Tuning an antibody Fv against a DUF2158 domain-containing protein

Our target was a DUF2158 domain-containing protein from Actinomycetes: MAIERGDVLKATTAGGGTIELRALGAPMQGRDFPVVWVCTEAEWRRSQAVGDEADGLPWPLDAVQELATA

The starting Fv, with its heavy (HC) and light (LC) chains each numbered sequentially: VH: QVQLVQSGGGLVQPGGSLRVSCAASGFAFSDYIMDWVRQAPGKGFEWVGRSKDKANNFTTEYAASVRGRFTISRHTSEDLLYLELNTVKTEDTAVYFCARQNLEEGEYYIIDIGFDIWGQGTMVTVSS VL: DIQMTQSPSSVSASVGDRVIITCRASQGIFHVLAWYQQKPGRAPRLLIYDASTLYSGVPSRFSGRGSGTEFTLTINSLQPEDFATYYCQQLFLFPLTFGGGTKVEIK

Predicted starting complex, target first:
Amino acid sequence: MAIERGDVLKATTAGGGTIELRALGAPMQGRDFPVVWVCTEAEWRRSQAVGDEADGLPWPLDAVQELATA
Amino acid sequence: QVQLVQSGGGLVQPGGSLRVSCAASGFAFSDYIMDWVRQAPGKGFEWVGRSKDKANNFTTEYAASVRGRFTISRHTSEDLLYLELNTVKTEDTAVYFCARQNLEEGEYYIIDIGFDIWGQGTMVTVSS
Amino acid sequence: DIQMTQSPSSVSASVGDRVIITCRASQGIFHVLAWYQQKPGRAPRLLIYDASTLYSGVPSRFSGRGSGTEFTLTINSLQPEDFATYYCQQLFLFPLTFGGGTKVEIK
Repeated sequence: MAIERGDVLKATTAGGGTIELRALGAPMQGRDFPVVWVCTEAEWRRSQAVGDEADGLPWPLDAVQELATA
Repeated sequence: QVQLVQSGGGLVQPGGSLRVSCAASGFAFSDYIMDWVRQAPGKGFEWVGRSKDKANNFTTEYAASVRGRFTISRHTSEDLLYLELNTVKTEDTAVYFCARQNLEEGEYYIIDIGFDIWGQGTMVTVSS
Repeated sequence: DIQMTQSPSSVSASVGDRVIITCRASQGIFHVLAWYQQKPGRAPRLLIYDASTLYSGVPSRFSGRGSGTEFTLTINSLQPEDFATYYCQQLFLFPLTFGGGTKVEIK
């Protein structure tokens, strides 16, 4: 799965449901497993409007189902 | 008819071990994520860990406070969920609940329902 | 870890009162939040999931609202069976975390 900054991801929550997140970059190796840094749509919009770095968190790559598409 | 019935528990000395069991009935046990949650006397809840469903090969996750000391496992043909507590500390004193994590399937998204079925709770007391 | 902060820690109320319980997440969790009721010596009972959806069999006097970081549980016209402790729970990230609870007591 080719993930780039700004992509909308369909990700699995800790409870097992699904949500949409914004990718802050390409996948990378985390401490114990591959991750992608992500943020909420609201935080993405805030950061884009201000022009600063989005406040995000590392998300397990294996919990990302697919890119959300139109 | 859908229920979780717990057994095991009791008094254990620090550094000791014991097992709490959770028997499921009335639903397809292997198809559900199952969790352990604990409540210290007079306190709120702390998530302990989980066993994922069959589709995820029953892999497990643990809270940092118990990782390396507790083990969650299933006996799937008997619809049993286990929590093995090892190297116990006084801080582990709590009522331990098993719970079913449920989901609601939508057209494009799966919604987190949370713990819709709980066992009755099993008291574990760690005291010297 | 996502901290869940409930307020108030307790409330004294009379039958018929409207009770509002607040839950705050230390970071955004979308709508991925559940509410539970627990009576002494009992297992919790699920009331609300996905922040605002009433679980099957739960009376309509219970309602949930909120998204992001701020959530409320409202009990309209409190009944005698509603005196209990209420907990919120986020299911967004591991570890799953609960609020500290709100005890609803008879005034």

Every structure and outcome here came from a prediction model's view of the interface, with nothing measured in a lab.

The first mutant was HC I33V+Q101V+I110G. I33 grazed target G15, Q101 packed against G15 and hydrogen-bonded to its backbone, and I110 lay on target G17 while pairing backbones with T18. It ranked worse than the starting design, our initial incumbent. No reliable pose emerged. Shrinking three side chains may have removed too much support, but we could not single one out.

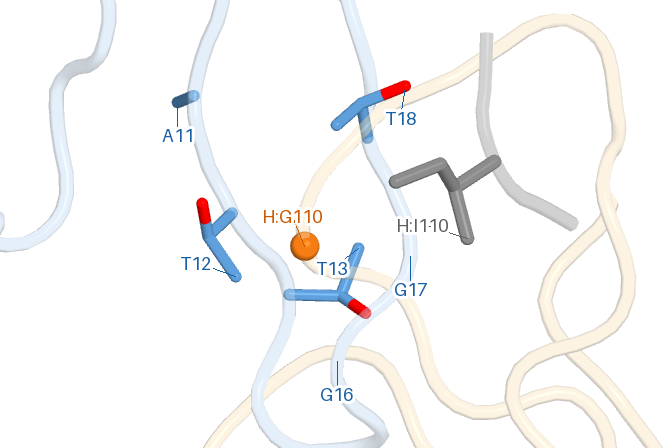
HC I110G laid onto the earlier pose near target G17 and T18, with the old side chain gray, the new residue orange and the target blue. In every panel, a dashed line is a polar contact in that particular model; the description keeps to bonds found in a majority of the models.

Next came HC Q101M + LC L93M+F94L. Q101 held target G15, while in CDR-L3, L93 rested on target W59 and F94 on A14. This one ranked better and became the incumbent. M101 stayed on G15 without the hydrogen bond, L94 stayed on A14, and M93 reached L57 as well as W59. Methionine's longer, flexible chain plausibly suited that nonpolar patch, though the three substitutions shared the credit.

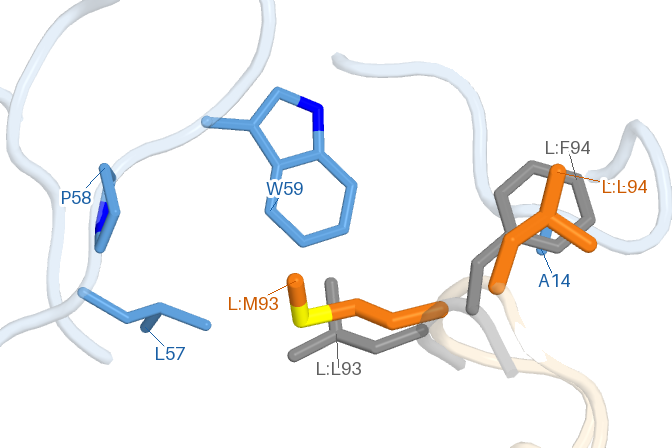
LC L93M+F94L with target A14, L57 and W59.

HC Y108Q altered a CDR-H3 residue whose backbone hydrogen-bonded to target K10. The ranking hardly moved, so the incumbent stayed. Glutamine kept that bond, which presumably had no need of the ring, although HC Y109 slipped off target T18 and LC L91 stopped packing on G15.

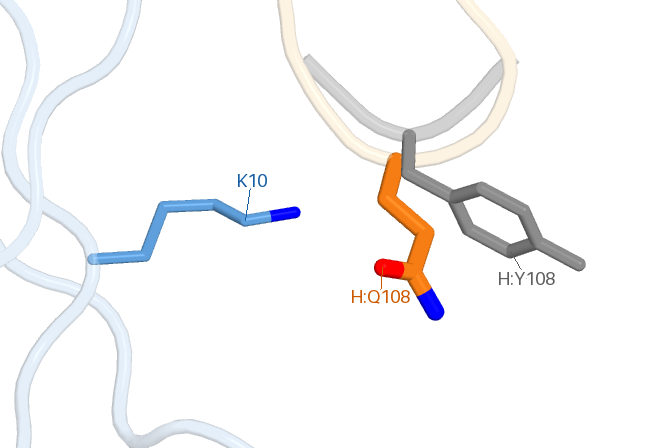
HC Y108Q beside target K10.

Then we had HC I110W+D112G. I110 sat against target G17 and T18, and D112 packed on G15 while hydrogen-bonding to T13 and the backbone of G16 and G17. The pair ranked worse and was dropped. W110 kept the T18 bonds but left G17, and G112 only skimmed the target. HC Y108 also lost target K10, and LC M93 shifted from W59 to P60. Losing the aspartate's bonds was a tempting explanation, but this pair could not establish it.

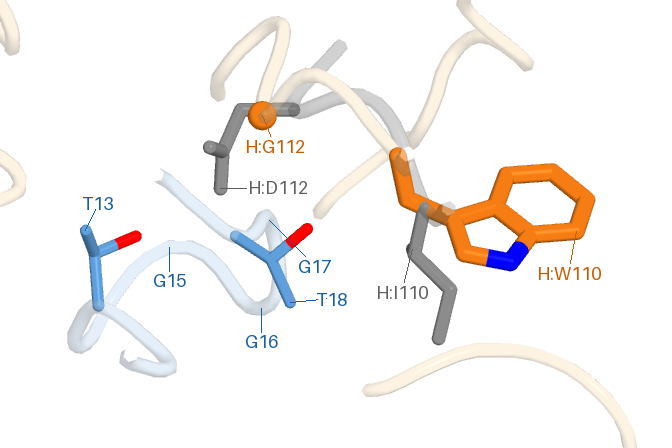
HC I110W+D112G along target T13 to T18.

LC L96V shortened a leucine that only brushed target A14. It ranked worse, and we kept leucine. Valine still brushed A14, but LC L91 lost its packing on target G15, as did HC Y109 on T18. Position 96 usually lies where the two antibody chains meet, so leucine may have been bracing the loops.

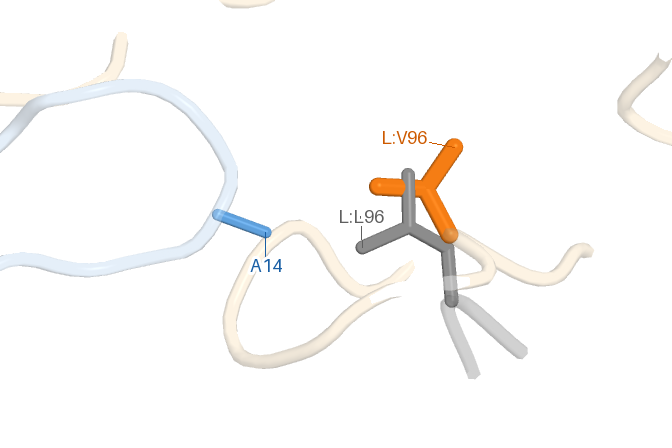
LC L96V next to target A14.

In HC I110L + LC F92L, the isoleucine had contacted target G17 and T18, and the phenylalanine had packed on W59 with a backbone bond to A14. The result was a tie, leaving the incumbent in place. Both leucines reproduced those contacts, which suggested that another nonpolar side chain could do either job at this stage.

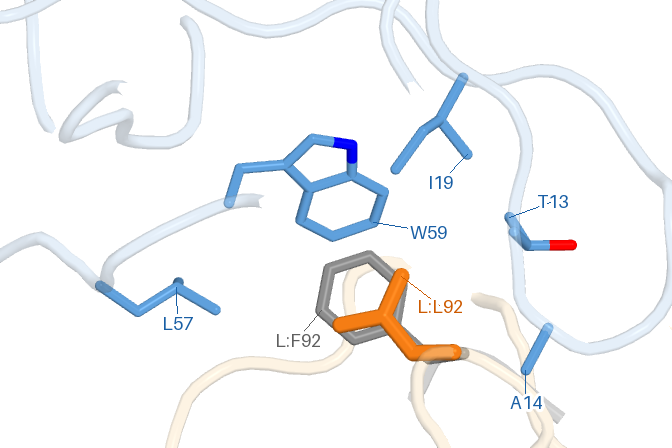
LC F92L with target A14, I19 and W59.

HC Y108F+D112N + LC Q27F involved the backbone bond to target K10, the aspartate's network across T13 to G17, and a glutamine at the fringe of L57. It ranked about level and was not kept. Neither phenylalanine made a lasting contact, while N112 preserved the whole network. Apparently that network did not require a negative charge.

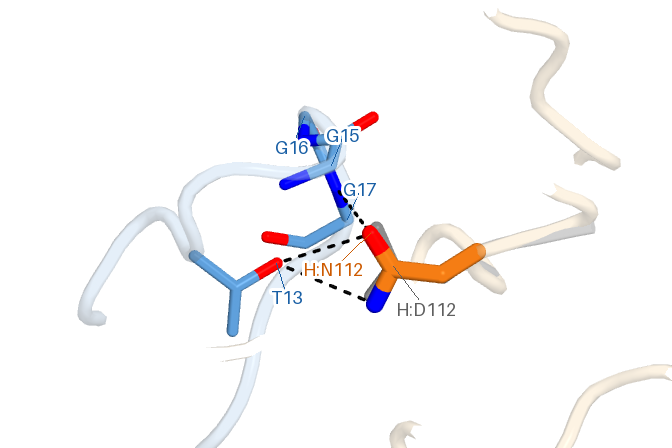
HC D112N with target T13, G15, G16 and G17.

We moved on to HC I110W + LC F30E. I110 lay along target G17 and T18, and F30, in CDR-L1, covered I19, L21 and T40. This mutant ranked far better and took over as incumbent. W110 retained the T18 bonds, and E30 touched only T40. HC Y109 now packed on target K10, while Y108 lost its bond there. Those contacts did not explain so large a gain, though a polar residue may have suited position 30 better than a ring.

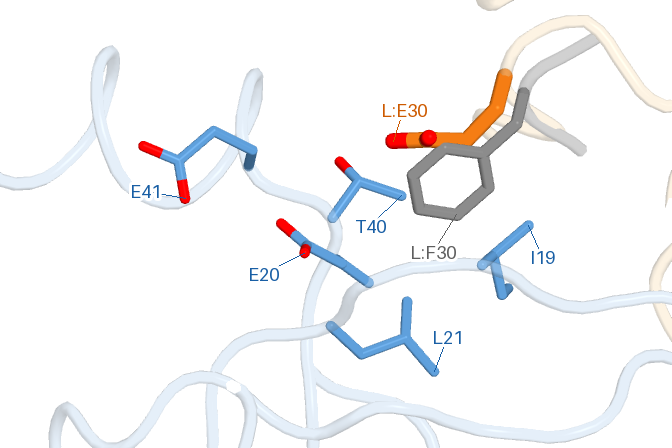
LC F30E near target I19, L21 and T40.

HC D112G, now on its own, removed the side chain bonded to target T13, G16 and G17. It ranked about the same, and the aspartate stayed. Glycine merely grazed G15 and G17, and HC W110 lost one bond to T18, so the network seemed dispensable here. Notice, too, that this mutant differed from the earlier HC I110W+D112G only by LC F30E. In that background, the glutamate accounted for the wide gap between them.

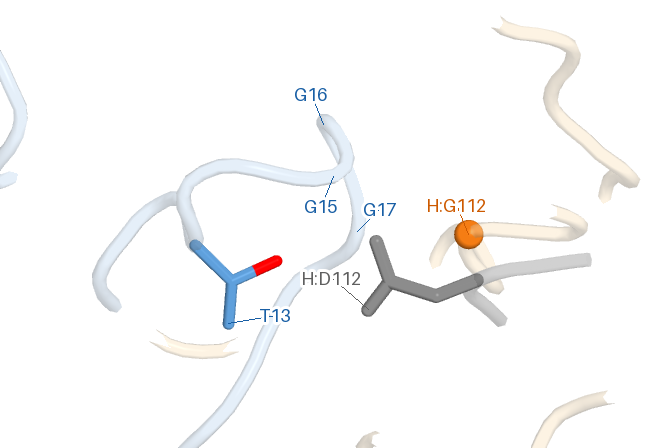
HC D112G facing target T13 and G15 to G17.

LC E30F+L96E replaced the glutamate on target T40 and the leucine at the edge of A14. It ranked far worse and was discarded. The model found no trustworthy pose. Undoing the glutamate probably hurt, and so might placing a charge between the antibody chains.

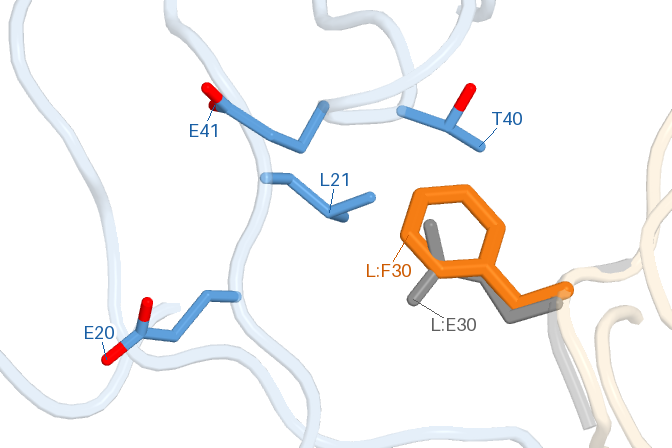
LC E30F laid onto the earlier pose near target L21 and T40.

LC Q27V changed the glutamine that lightly touched target L57. A better ranking made it the new incumbent. Valine touched L57 just as lightly, so the contacts offered no explanation. An effect on the shape of CDR-L1 was one possibility.

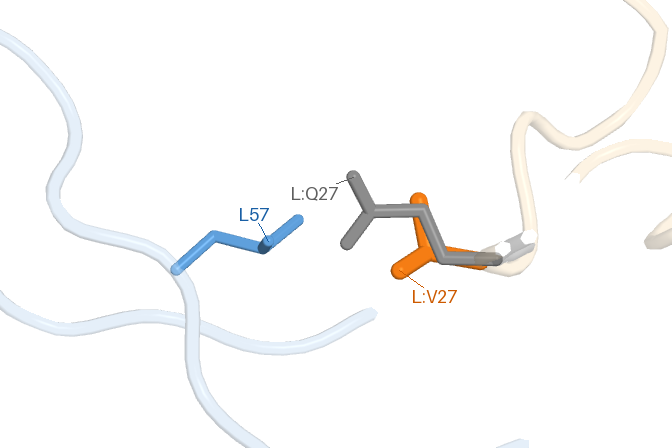
LC Q27V near target L57.

For LC F92L+L94M, the setting mattered: F92 by now spanned target I19, L21, L57 and W59, and L94 sat on A14. The mutant ranked far worse and was set aside. M94 still met A14, but L92 lost L21 and L57, and LC V32 came off target T13. Leucine had been tolerated when the ring covered less, and now probably could not fill the space, though M94 may have contributed.

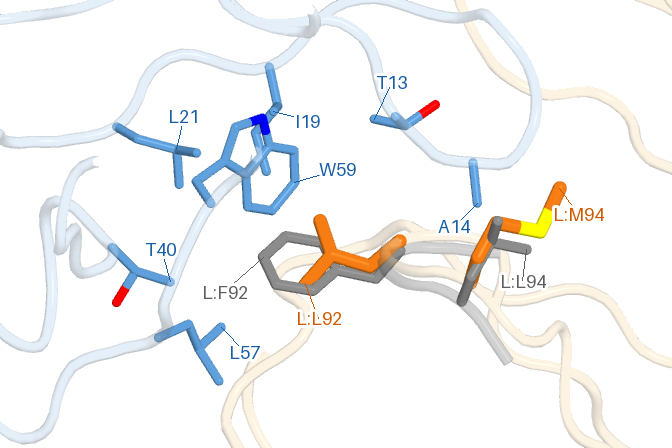
LC F92L+L94M with target A14, I19, L21, L57 and W59.

HC D112N + LC F92L+L96A took in the aspartate on the target's glycine-rich turn, the ring on its nonpolar patch, and the leucine near A14. This also ranked far worse, so the incumbent held. There was no dependable pose to inspect. Since asparagine had been tolerated before, the two smaller LC side chains were the likelier causes.

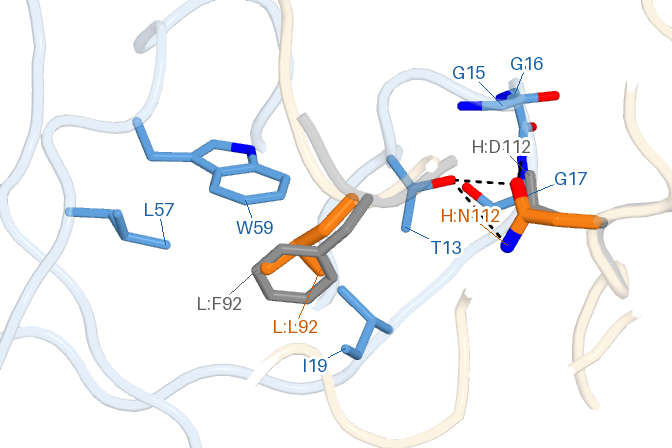
LC F92L and HC D112N with target T13, G15 to G17, I19 and W59.

LC G28Q+E30Y+L96I began from a glycine just reaching target T40, the glutamate packed on T40, and the leucine skimming A14. The combination ranked far worse and was not adopted. Yet Q28 packed on T40, and Y30 covered I19, L21 and T40 and hydrogen-bonded to the backbone of E20, while I96 still skimmed A14. Added contact was evidently no guarantee. The result fitted a dislike of rings at position 30, without isolating it.

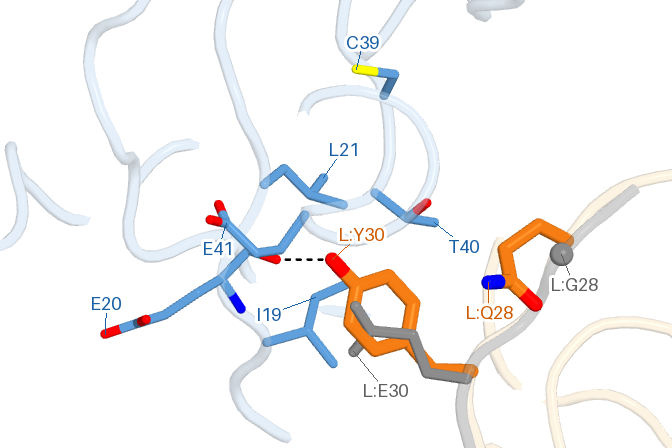
LC G28Q+E30Y near target I19, E20, L21 and T40.

LC L94Q+L96N put amides in place of two leucines, one packed on target A14 and one at its margin. It ranked worse, and both leucines remained. Q94 still packed on A14, N96 grazed A14 and G15, and HC W110 gained G17, but LC L91 lost its packing on G15. Polar groups beside an alanine's methyl likely gave up water without finding good partners.

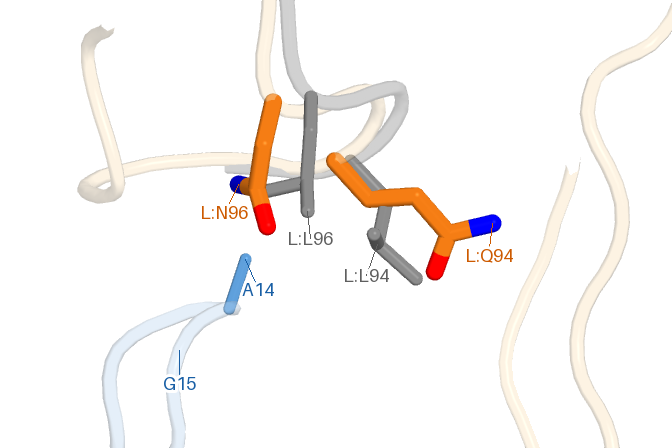
LC L94Q+L96N by target A14 and G15.

LC G28K gave a long, charged side chain to the glycine bordering target T40. The incumbent held, because this ranked worse. Lysine packed on target E43 and formed a salt bridge with it, but also came close to R46. That repulsion, or the loss of glycine's backbone freedom, may have outweighed the bridge.

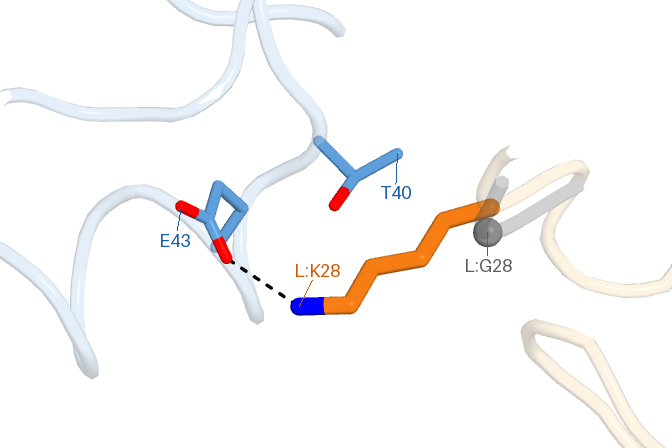
LC G28K with target T40 and E43.

The best design overall carried HC Q101M+I110W and LC Q27V+F30E+L93M+F94L, and it ranked far better than the start, with a confidently predicted interface: VH: QVQLVQSGGGLVQPGGSLRVSCAASGFAFSDYIMDWVRQAPGKGFEWVGRSKDKANNFTTEYAASVRGRFTISRHTSEDLLYLELNTVKTEDTAVYFCARMNLEEGEYYWIDIGFDIWGQGTMVTVSS VL: DIQMTQSPSSVSASVGDRVIITCRASVGIEHVLAWYQQKPGRAPRLLIYDASTLYSGVPSRFSGRGSGTEFTLTINSLQPEDFATYYCQQLFMLPLTFGGGTKVEIK

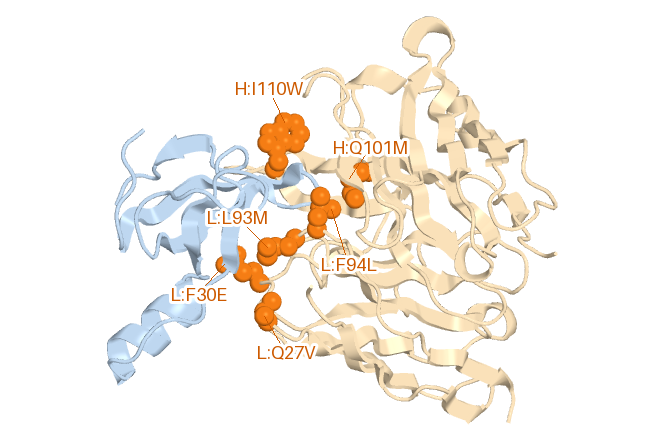
The final complex, with the target pale blue, the binder pale orange and the changed side chains as orange spheres.

So what did this target want? The predictions favored a close grip on the backbone of its T13 to T18 turn, where glycines leave the main chain accessible. HC R50 and LC L91 and F92 hydrogen-bonded around target A14 and G15, HC M101 and L103 packed on G15 and G16, and HC W110 paired backbones with T18. HC 108 was permissive, and HC D112, despite its bonds, could become glycine once LC E30 was present.

On the target's I19, L21, L57 and W59 patch, the predictions favored nonpolar side chains, with phenylalanine at LC 92 and methionine beside it at 93. Near target A14 they favored leucines at LC 94 and 96, and every mutant that changed L96 ranked worse. In CDR-L1 they favored valine at 27, glycine at 28 and, above all, glutamate at 30. The things to avoid were a ring at LC 30, a smaller residue at LC 92 once it spanned the patch, amides in place of the two leucines, and a lysine reaching for target E43 with R46 close by.